User: The target is a 2TM domain-containing protein from Microbacteriaceae.

Target sequence: MSDQELRDVAKKRLKKQAEFKRYLWTWLGVSVLCSAIWLITSPTEYFWPIWVIFGMGIGALFSGIEAYGKAPTVITDSDIDAEVEKLKGKK

Starting binder: DFFNYLYKYLSKEEKEKLKKKDPKIEIIFIIIQLAEQVIDDLEDQKEDYEEEGSEAAEAIAKNIEAVIKELKKPLKKLFKYLINLLN

The predicted pose of the binder on its target:
Amino acid sequence: MSDQELRDVAKKRLKKQAEFKRYLWTWLGVSVLCSAIWLITSPTEYFWPIWVIFGMGIGALFSGIEAYGKAPTVITDSDIDAEVEKLKGKK
Amino acid sequence: DFFNYLYKYLSKEEKEKLKKKDPKIEIIFIIIQLAEQVIDDLEDQKEDYEEEGSEAAEAIAKNIEAVIKELKKPLKKLFKYLINLLN
């Protein structure tokens, strides 16, 4: 791999890790916020925040897989191939 | 944003008047402030994920969009409740 390709991979990975951390903080905030709103406005209604919390939880899973789903260090071609095989096997 | 616009129209005197009528009003104001910040952050994150274009990023962006829509519904209810207390 060229130095440019290594820099691009590292930059992309650091970006995805930062996105994951920001998403987790937002997810915590959304979970608390939705639960509080439900409690104040409509405690007798269906607990609709569960869909928001669960939906963002699925997003957190995807974001975490993209940020850390392979080795936590520089990714090689063999690491990429192994991860692709894992994803295919998760049918 | 209708909800955010109407919140900005409440004066400090009106907010303090509401606090005296119902002690829960302070919690509602905090929720509104947090909701605005959270929605703005969600919209920024949605745009960032849409720009990435991967299959996982698009799924995350769609989930974020749905979350924003679900958050705005009860916020409108809270704002209407506050206006009714002022009247």

Everything said here about structures and binding is computed, not measured.

What happens to binding if we go with p.Asp48Glu and p.Ala56Met in the binder?

Model: Predicted binding is roughly unchanged, so the starting design remains the incumbent. On binder helix 3, Glu48 preserves the salt bridge to target Arg22 but approaches the like-charged target Glu19. On helix 4, Met56 only skims the target.

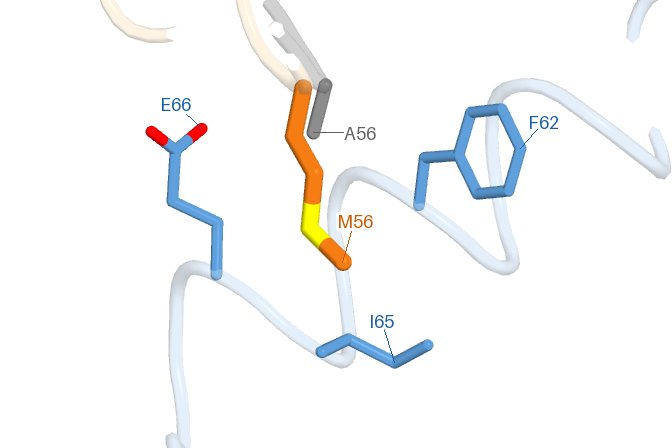
Binder p.Ala56Met near target Phe62, Ile65 and Glu66, with the old side chain gray, the new one orange and target residues blue. Throughout, dashed lines are the polar contacts of just the one model drawn; the discussion ignores those that don't recur across predictions.

User: Evaluate the effect of p.Ala35Ser, p.Val67Gly and p.Pro74Ala on affinity.

Model: Predicted affinity increases, and this mutant becomes the incumbent. Ser35 loosens contact with target Leu33, as does Gly67 with target Val52 and Met56. Ala74 keeps proline's contacts with target Ile37 and Trp48. Removing proline may regularize helix 4, but no change is tested alone.

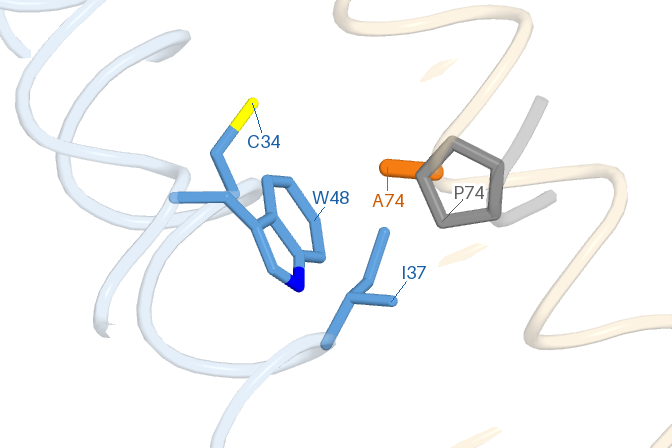
Binder p.Pro74Ala with target Cys34, Ile37 and Trp48.

User: How would p.Lys20Asn, p.Ala59Phe and p.Ala66Phe change the interaction?

Model: They are predicted to strengthen it, and all are carried forward. Phe59 adds target Ile58 to its existing partner, Phe62. Position 66, previously without a steady partner, now lies against target Trp51, Val52 and Gly55. Both rings plausibly bury greasy surface that alanine cannot reach. Asn20 makes no lasting contact.

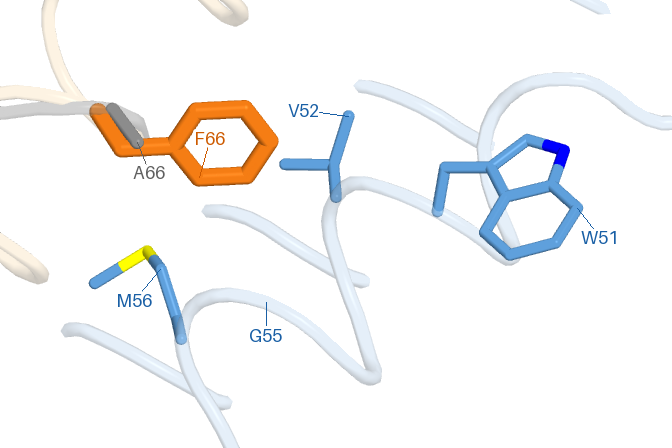
Binder p.Ala66Phe with target Trp51, Val52, Gly55 and Met56.

User: How do p.Ser35Arg, p.Leu42Phe, p.Ala56Ser and p.Leu75Ile change affinity?

Model: They probably lower it, so the incumbent stays. Phe42 on helix 3 adds contacts with target Tyr23 and Val30, Ser56 hydrogen-bonds to target Glu66, and Ile75 meets target Ile37. However, binder Leu34 and Phe66 lose contacts. The larger ring may displace the helices, or Arg35 may dislike the greasy target Leu33.

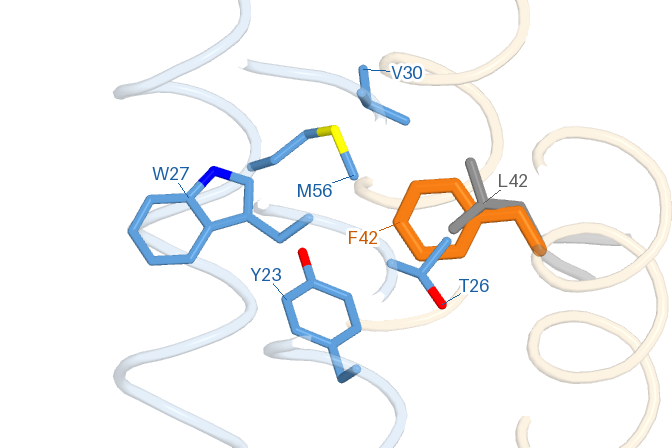
Binder p.Leu42Phe with target Tyr23, Thr26, Trp27, Val30 and Met56.

User: What happens if we go with p.Leu34Ala, p.Asp48Glu and p.Ala57Ser?

Model: Nothing much in the predictions, and none is kept. Ala34 still reaches target Leu33, while Ser57 only brushes the target. Glu48 gains a salt bridge to target Arg22, perhaps offset by repulsion from target Glu19.

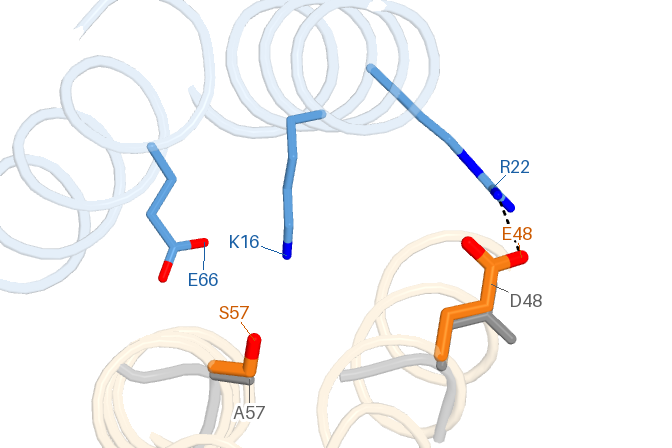
Binder p.Asp48Glu and p.Ala57Ser with target Lys16, Arg22 and Glu66.

User: Evaluate the effect of p.Ala56Tyr, p.Ile60Leu and p.Lys77His.

Model: There is no discernible effect on predicted affinity, so the incumbent stands. Tyr56 adds target Ser63, Leu60 trades target Phe62 and Ser63 for Tyr23 and Gly59, and His77 gives up target Trp48. These gains and losses along helix 4 may cancel.

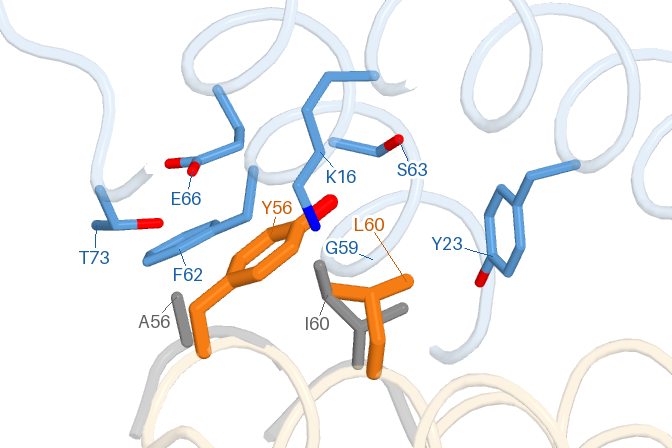
Binder p.Ile60Leu and p.Ala56Tyr with target Tyr23, Gly59, Phe62, Ser63 and Glu66.

User: How would p.Asp1Gly, p.Ala56Met, p.Lys69Tyr and p.Lys72Met change the interaction?

Model: They are expected to strengthen it, making this the new incumbent. The contacts explain little: Met56 rests against target Glu66 as alanine did, and the other three have no steady target partner. Binder Leu71 does regain contact with target Cys34.

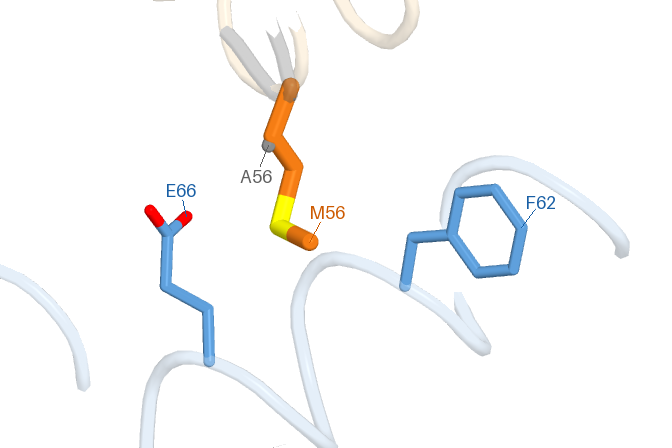
Binder p.Ala56Met with target Phe62 and Glu66.

User: How do p.Glu13Lys, p.Val38Thr and p.Asp41Glu change affinity?

Model: They probably leave it unchanged, and the incumbent remains. On helix 3, Thr38 is shaped like valine and still meets target Leu33, while Glu41 preserves the salt bridge to target Arg22. Lys13, on helix 2, has no steady target contact.

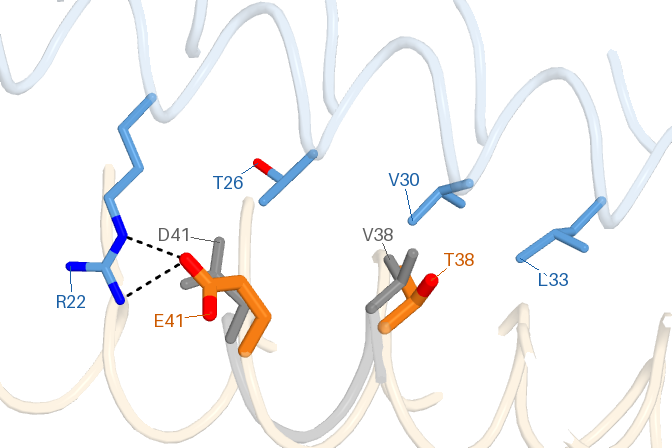
Binder p.Asp41Glu and p.Val38Thr with target Arg22, Thr26, Val30 and Leu33.

User: What happens if we go with p.Asp41Gln, p.Leu42Phe and p.Asp44Asn?

Model: Predicted binding gets much weaker, and the mutant is dropped. Neutral Gln41 loses the salt bridge to target Arg22, and Asn44 removes another nearby negative charge. Phe42 again touches more of the target while binder Phe66 loses target Gly55. Lost charge pairing and crowding may both contribute.

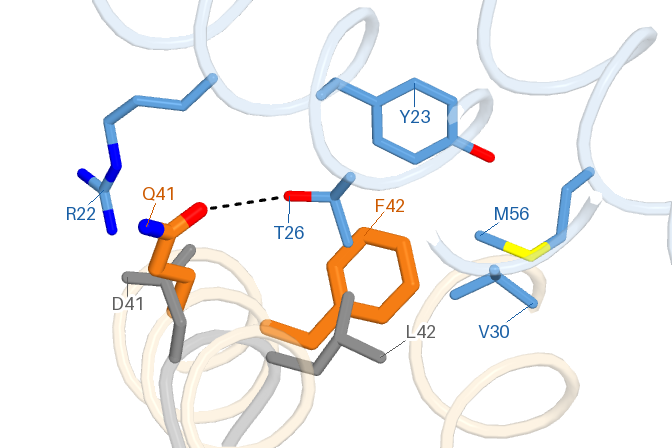
Binder p.Leu42Phe and p.Asp41Gln with target Arg22, Tyr23, Thr26, Val30 and Met56.

User: Evaluate the effect of p.Val38Ile and p.Leu75Thr.

Model: Computed affinity is about the same, so neither is kept. Ile38 retains target Leu33 and adds Gly29, while Thr75, like leucine, merely grazes target Ile37. Both positions appear to tolerate modest changes.

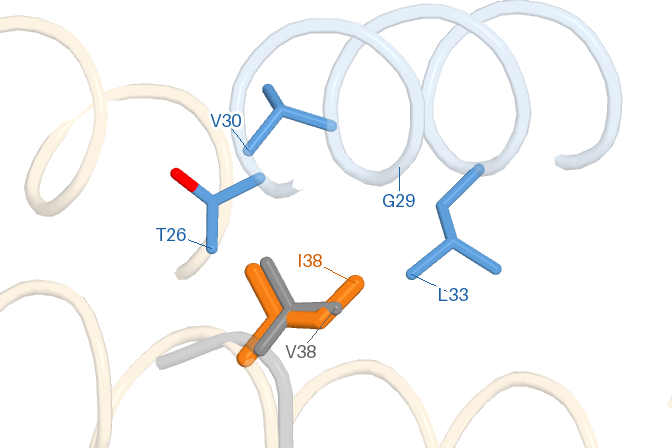
Binder p.Val38Ile with target Thr26, Gly29, Val30 and Leu33.

User: How would p.Ser35Asp, p.Leu42Phe and p.Leu78Lys change the interaction?

Model: They are predicted to weaken it, and the incumbent holds. Lys78 gains hydrogen bonds and a salt bridge to target Glu45, but Asp35 presses a charge against the nonpolar target Leu33. Phe42 spreads its contacts again, while binder Phe66 and Glu70 lose target Val52. All three Phe42 mutants fare worse, which suggests excess bulk, though each carries other changes.

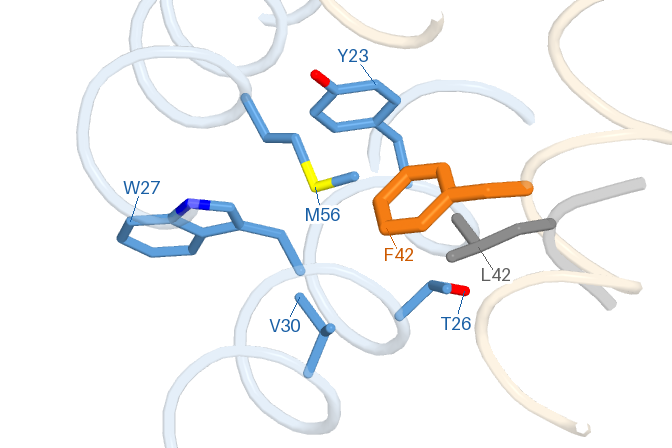
Binder p.Leu42Phe with target Tyr23, Thr26, Trp27, Val30 and Met56.

User: How do p.Asp41Gln, p.Phe59Ser and p.Leu78Ser change affinity?

Model: They probably lower it, so none is kept. Gln41 again forfeits the salt bridge to target Arg22, Ser59 abandons target Ile58 and Phe62, and Ser78 hardly reaches target Ile37. Any of these losses could matter.

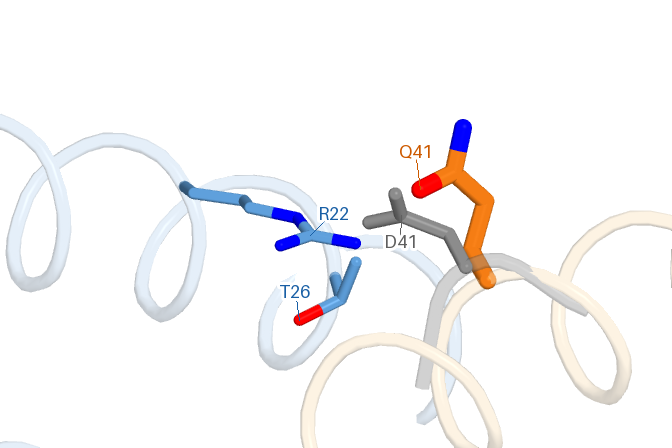
Binder p.Asp41Gln with target Arg22 and Thr26.

User: What happens if we go with p.Met56Leu, p.Ile64Phe, p.Leu71Met and p.Leu78Gln?

Model: Modelled binding gets far weaker, leaving the incumbent in place. Met71 trades target Cys34 for Val30, Phe64 keeps target Tyr23 while binder Ile60 loses it, and polar Gln78 sits against target Ile37. Leu56 adds target Phe62. Helix 4 may fit less well, but these modest shifts do not explain so large a drop.

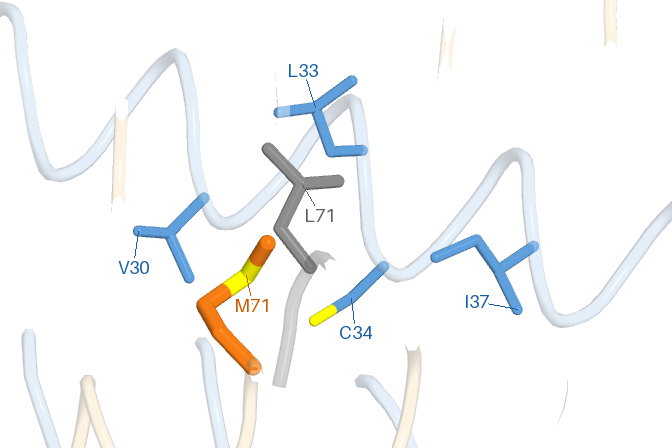
Binder p.Leu71Met with target Val30, Leu33, Cys34 and Ile37.

User: Evaluate the effect of p.Asp44Gly, p.Asn63Leu, p.Leu71Ala and p.Ala74Val.

Model: Predicted affinity decreases sharply, and the mutant is discarded. Ala71 loses target Leu33 and Cys34, possibly leaving a cavity. Leu63 shifts from target Gly59 to Ile58, while Val74 keeps alanine's partners. Gly44 may also destabilize helix 3.

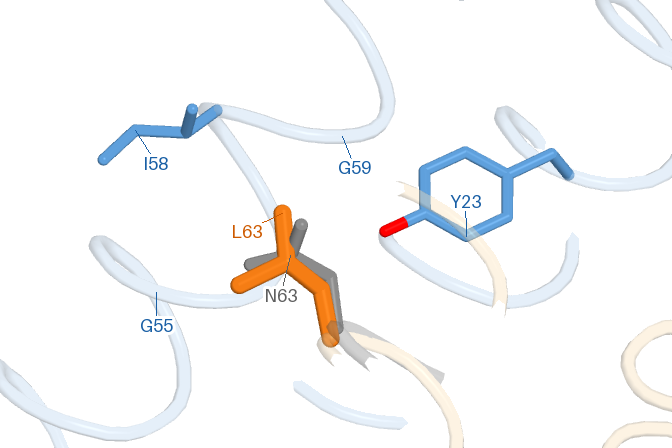
Binder p.Asn63Leu with target Tyr23, Gly55, Ile58 and Gly59.

User: How would p.Val38Thr and p.Asp41Glu change the interaction?

Model: They are predicted to strengthen it, and this mutant becomes the incumbent. Thr38 keeps target Leu33 and Glu41 keeps the salt bridge to target Arg22, so the contacts reveal no clear gain. The same pair was neutral alongside p.Glu13Lys; either that change offset the benefit or the difference reflects variation between predictions.

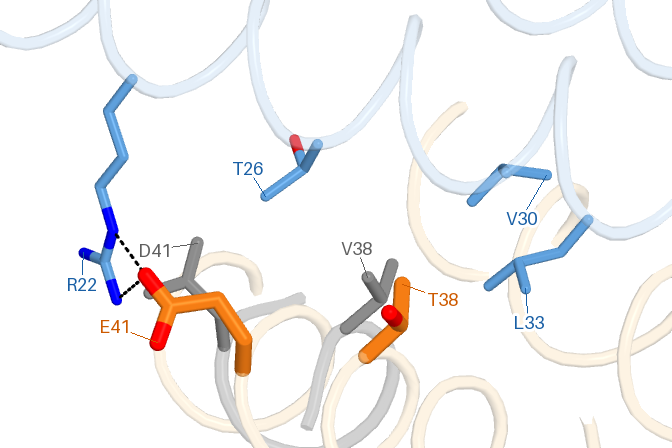
Binder p.Asp41Glu and p.Val38Thr with target Arg22, Thr26, Val30 and Leu33.

User: How do p.Gly67Asn and p.Tyr81Asp change affinity?

Model: They probably lower it greatly, so both are dropped. Asn67 puts a polar group against target Met56, and its binder neighbors Asn63, Phe66 and Leu71 lose contacts, suggesting that glycine allows a closer approach. Asp81 replaces a ring with a charge and loses target Ile40. Either could be responsible.

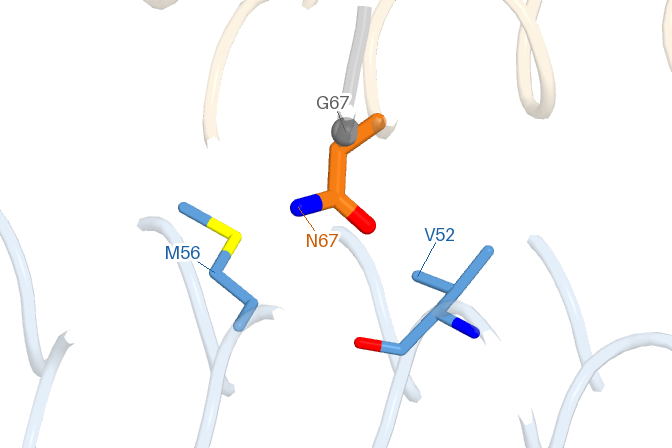
Binder p.Gly67Asn with target Val52 and Met56.

User: What happens if we go with p.Asp44Lys, p.Asn63Ala and p.Leu78Glu?

Model: Predicted binding gets weaker, and the incumbent stays. Lys44 brings a positive charge near target Arg22, Ala63 loosens contact with target Gly59, and Glu78 loses target Thr41 while placing a charge beside Ile37. Each is a plausible cost.

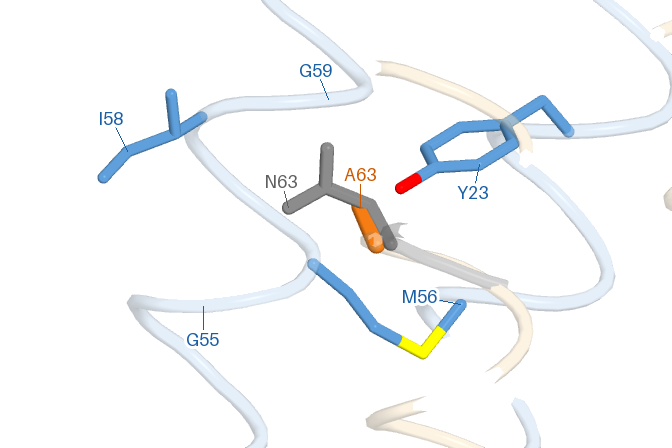
Binder p.Asn63Ala with target Tyr23, Gly55, Met56, Ile58 and Gly59.

User: Evaluate the effect of p.Tyr49Arg, p.Ser54Gly and p.Ile64Leu.

Model: No discernible effect is predicted, so none is kept. Arg49 forms salt bridges with target Glu19 and Glu66, perhaps offset by its nearness to target Lys16. Gly54, in a loop, gives up a faint contact, and Leu64 retains target Tyr23.

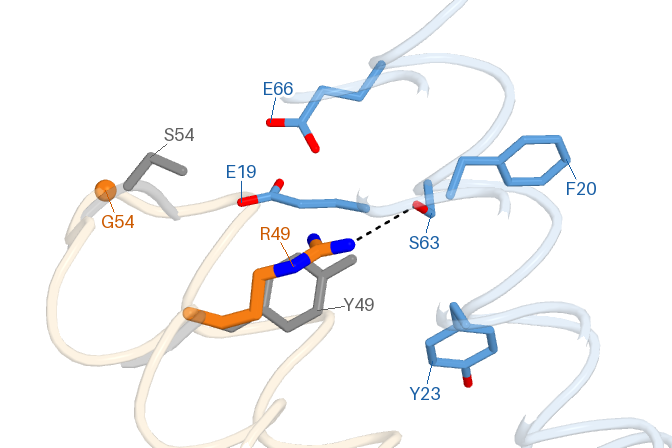
Binder p.Tyr49Arg and p.Ser54Gly with target Glu19, Phe20, Tyr23, Ser63 and Glu66.

User: Which design is best overall, and what does this target want?

Model: The incumbent completed by p.Val38Thr and p.Asp41Glu is best. It is predicted to bind far better than the starting design, with a confidently modelled interface.

Final binder: GFFNYLYKYLSKEEKEKLKNKDPKIEIIFIIIQLSEQTIDELEDQKEDYEEEGSEMAEFIAKNIEFGIYELMKALKKLFKYLINLLN

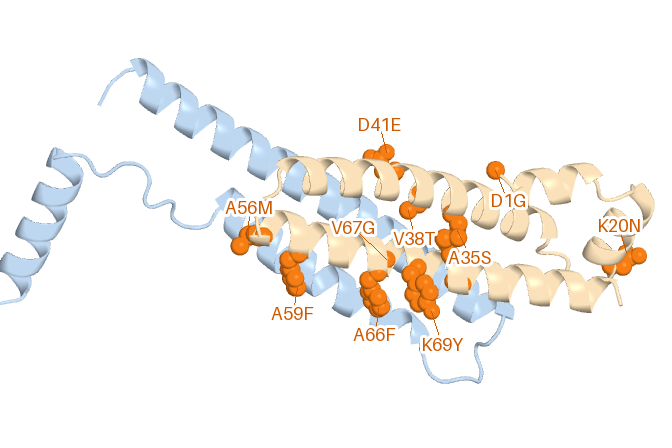
The whole final complex, with the target pale blue, the binder pale orange and side chains that differ from the start as orange spheres.

The predictions favor two binder helices covering a mostly hydrophobic target face, with acidic residues at its basic end. On helix 3, that means an acid at 41 for target Arg22, supported by Asp48, with Glu52 pairing with target Lys15 and Lys16. Leu42 meets target Thr26, while Ile28, Ile31, Leu34 and Thr38 cover target Ile40, Ile37 and Leu33.

On helix 4, they favor aromatic rings at 59 and 66 for target Phe62 and Trp51, aliphatic residues at 60 and 64 for target Tyr23, Asn63 against target Gly59, and small residues at 67 and 74. Leu71, Leu78 and Tyr81 cover the target's stretch from Leu33 to Thr41.

They disfavor neutralizing position 41, removing the acid at 44, phenylalanine at 42, charges at 35, replacing Asn63 or Leu71, and polar residues at 59, 67, 78 or 81. These changes all came in combinations, so their individual effects remain inferences, and extra contacts or salt bridges do not reliably improve predicted binding.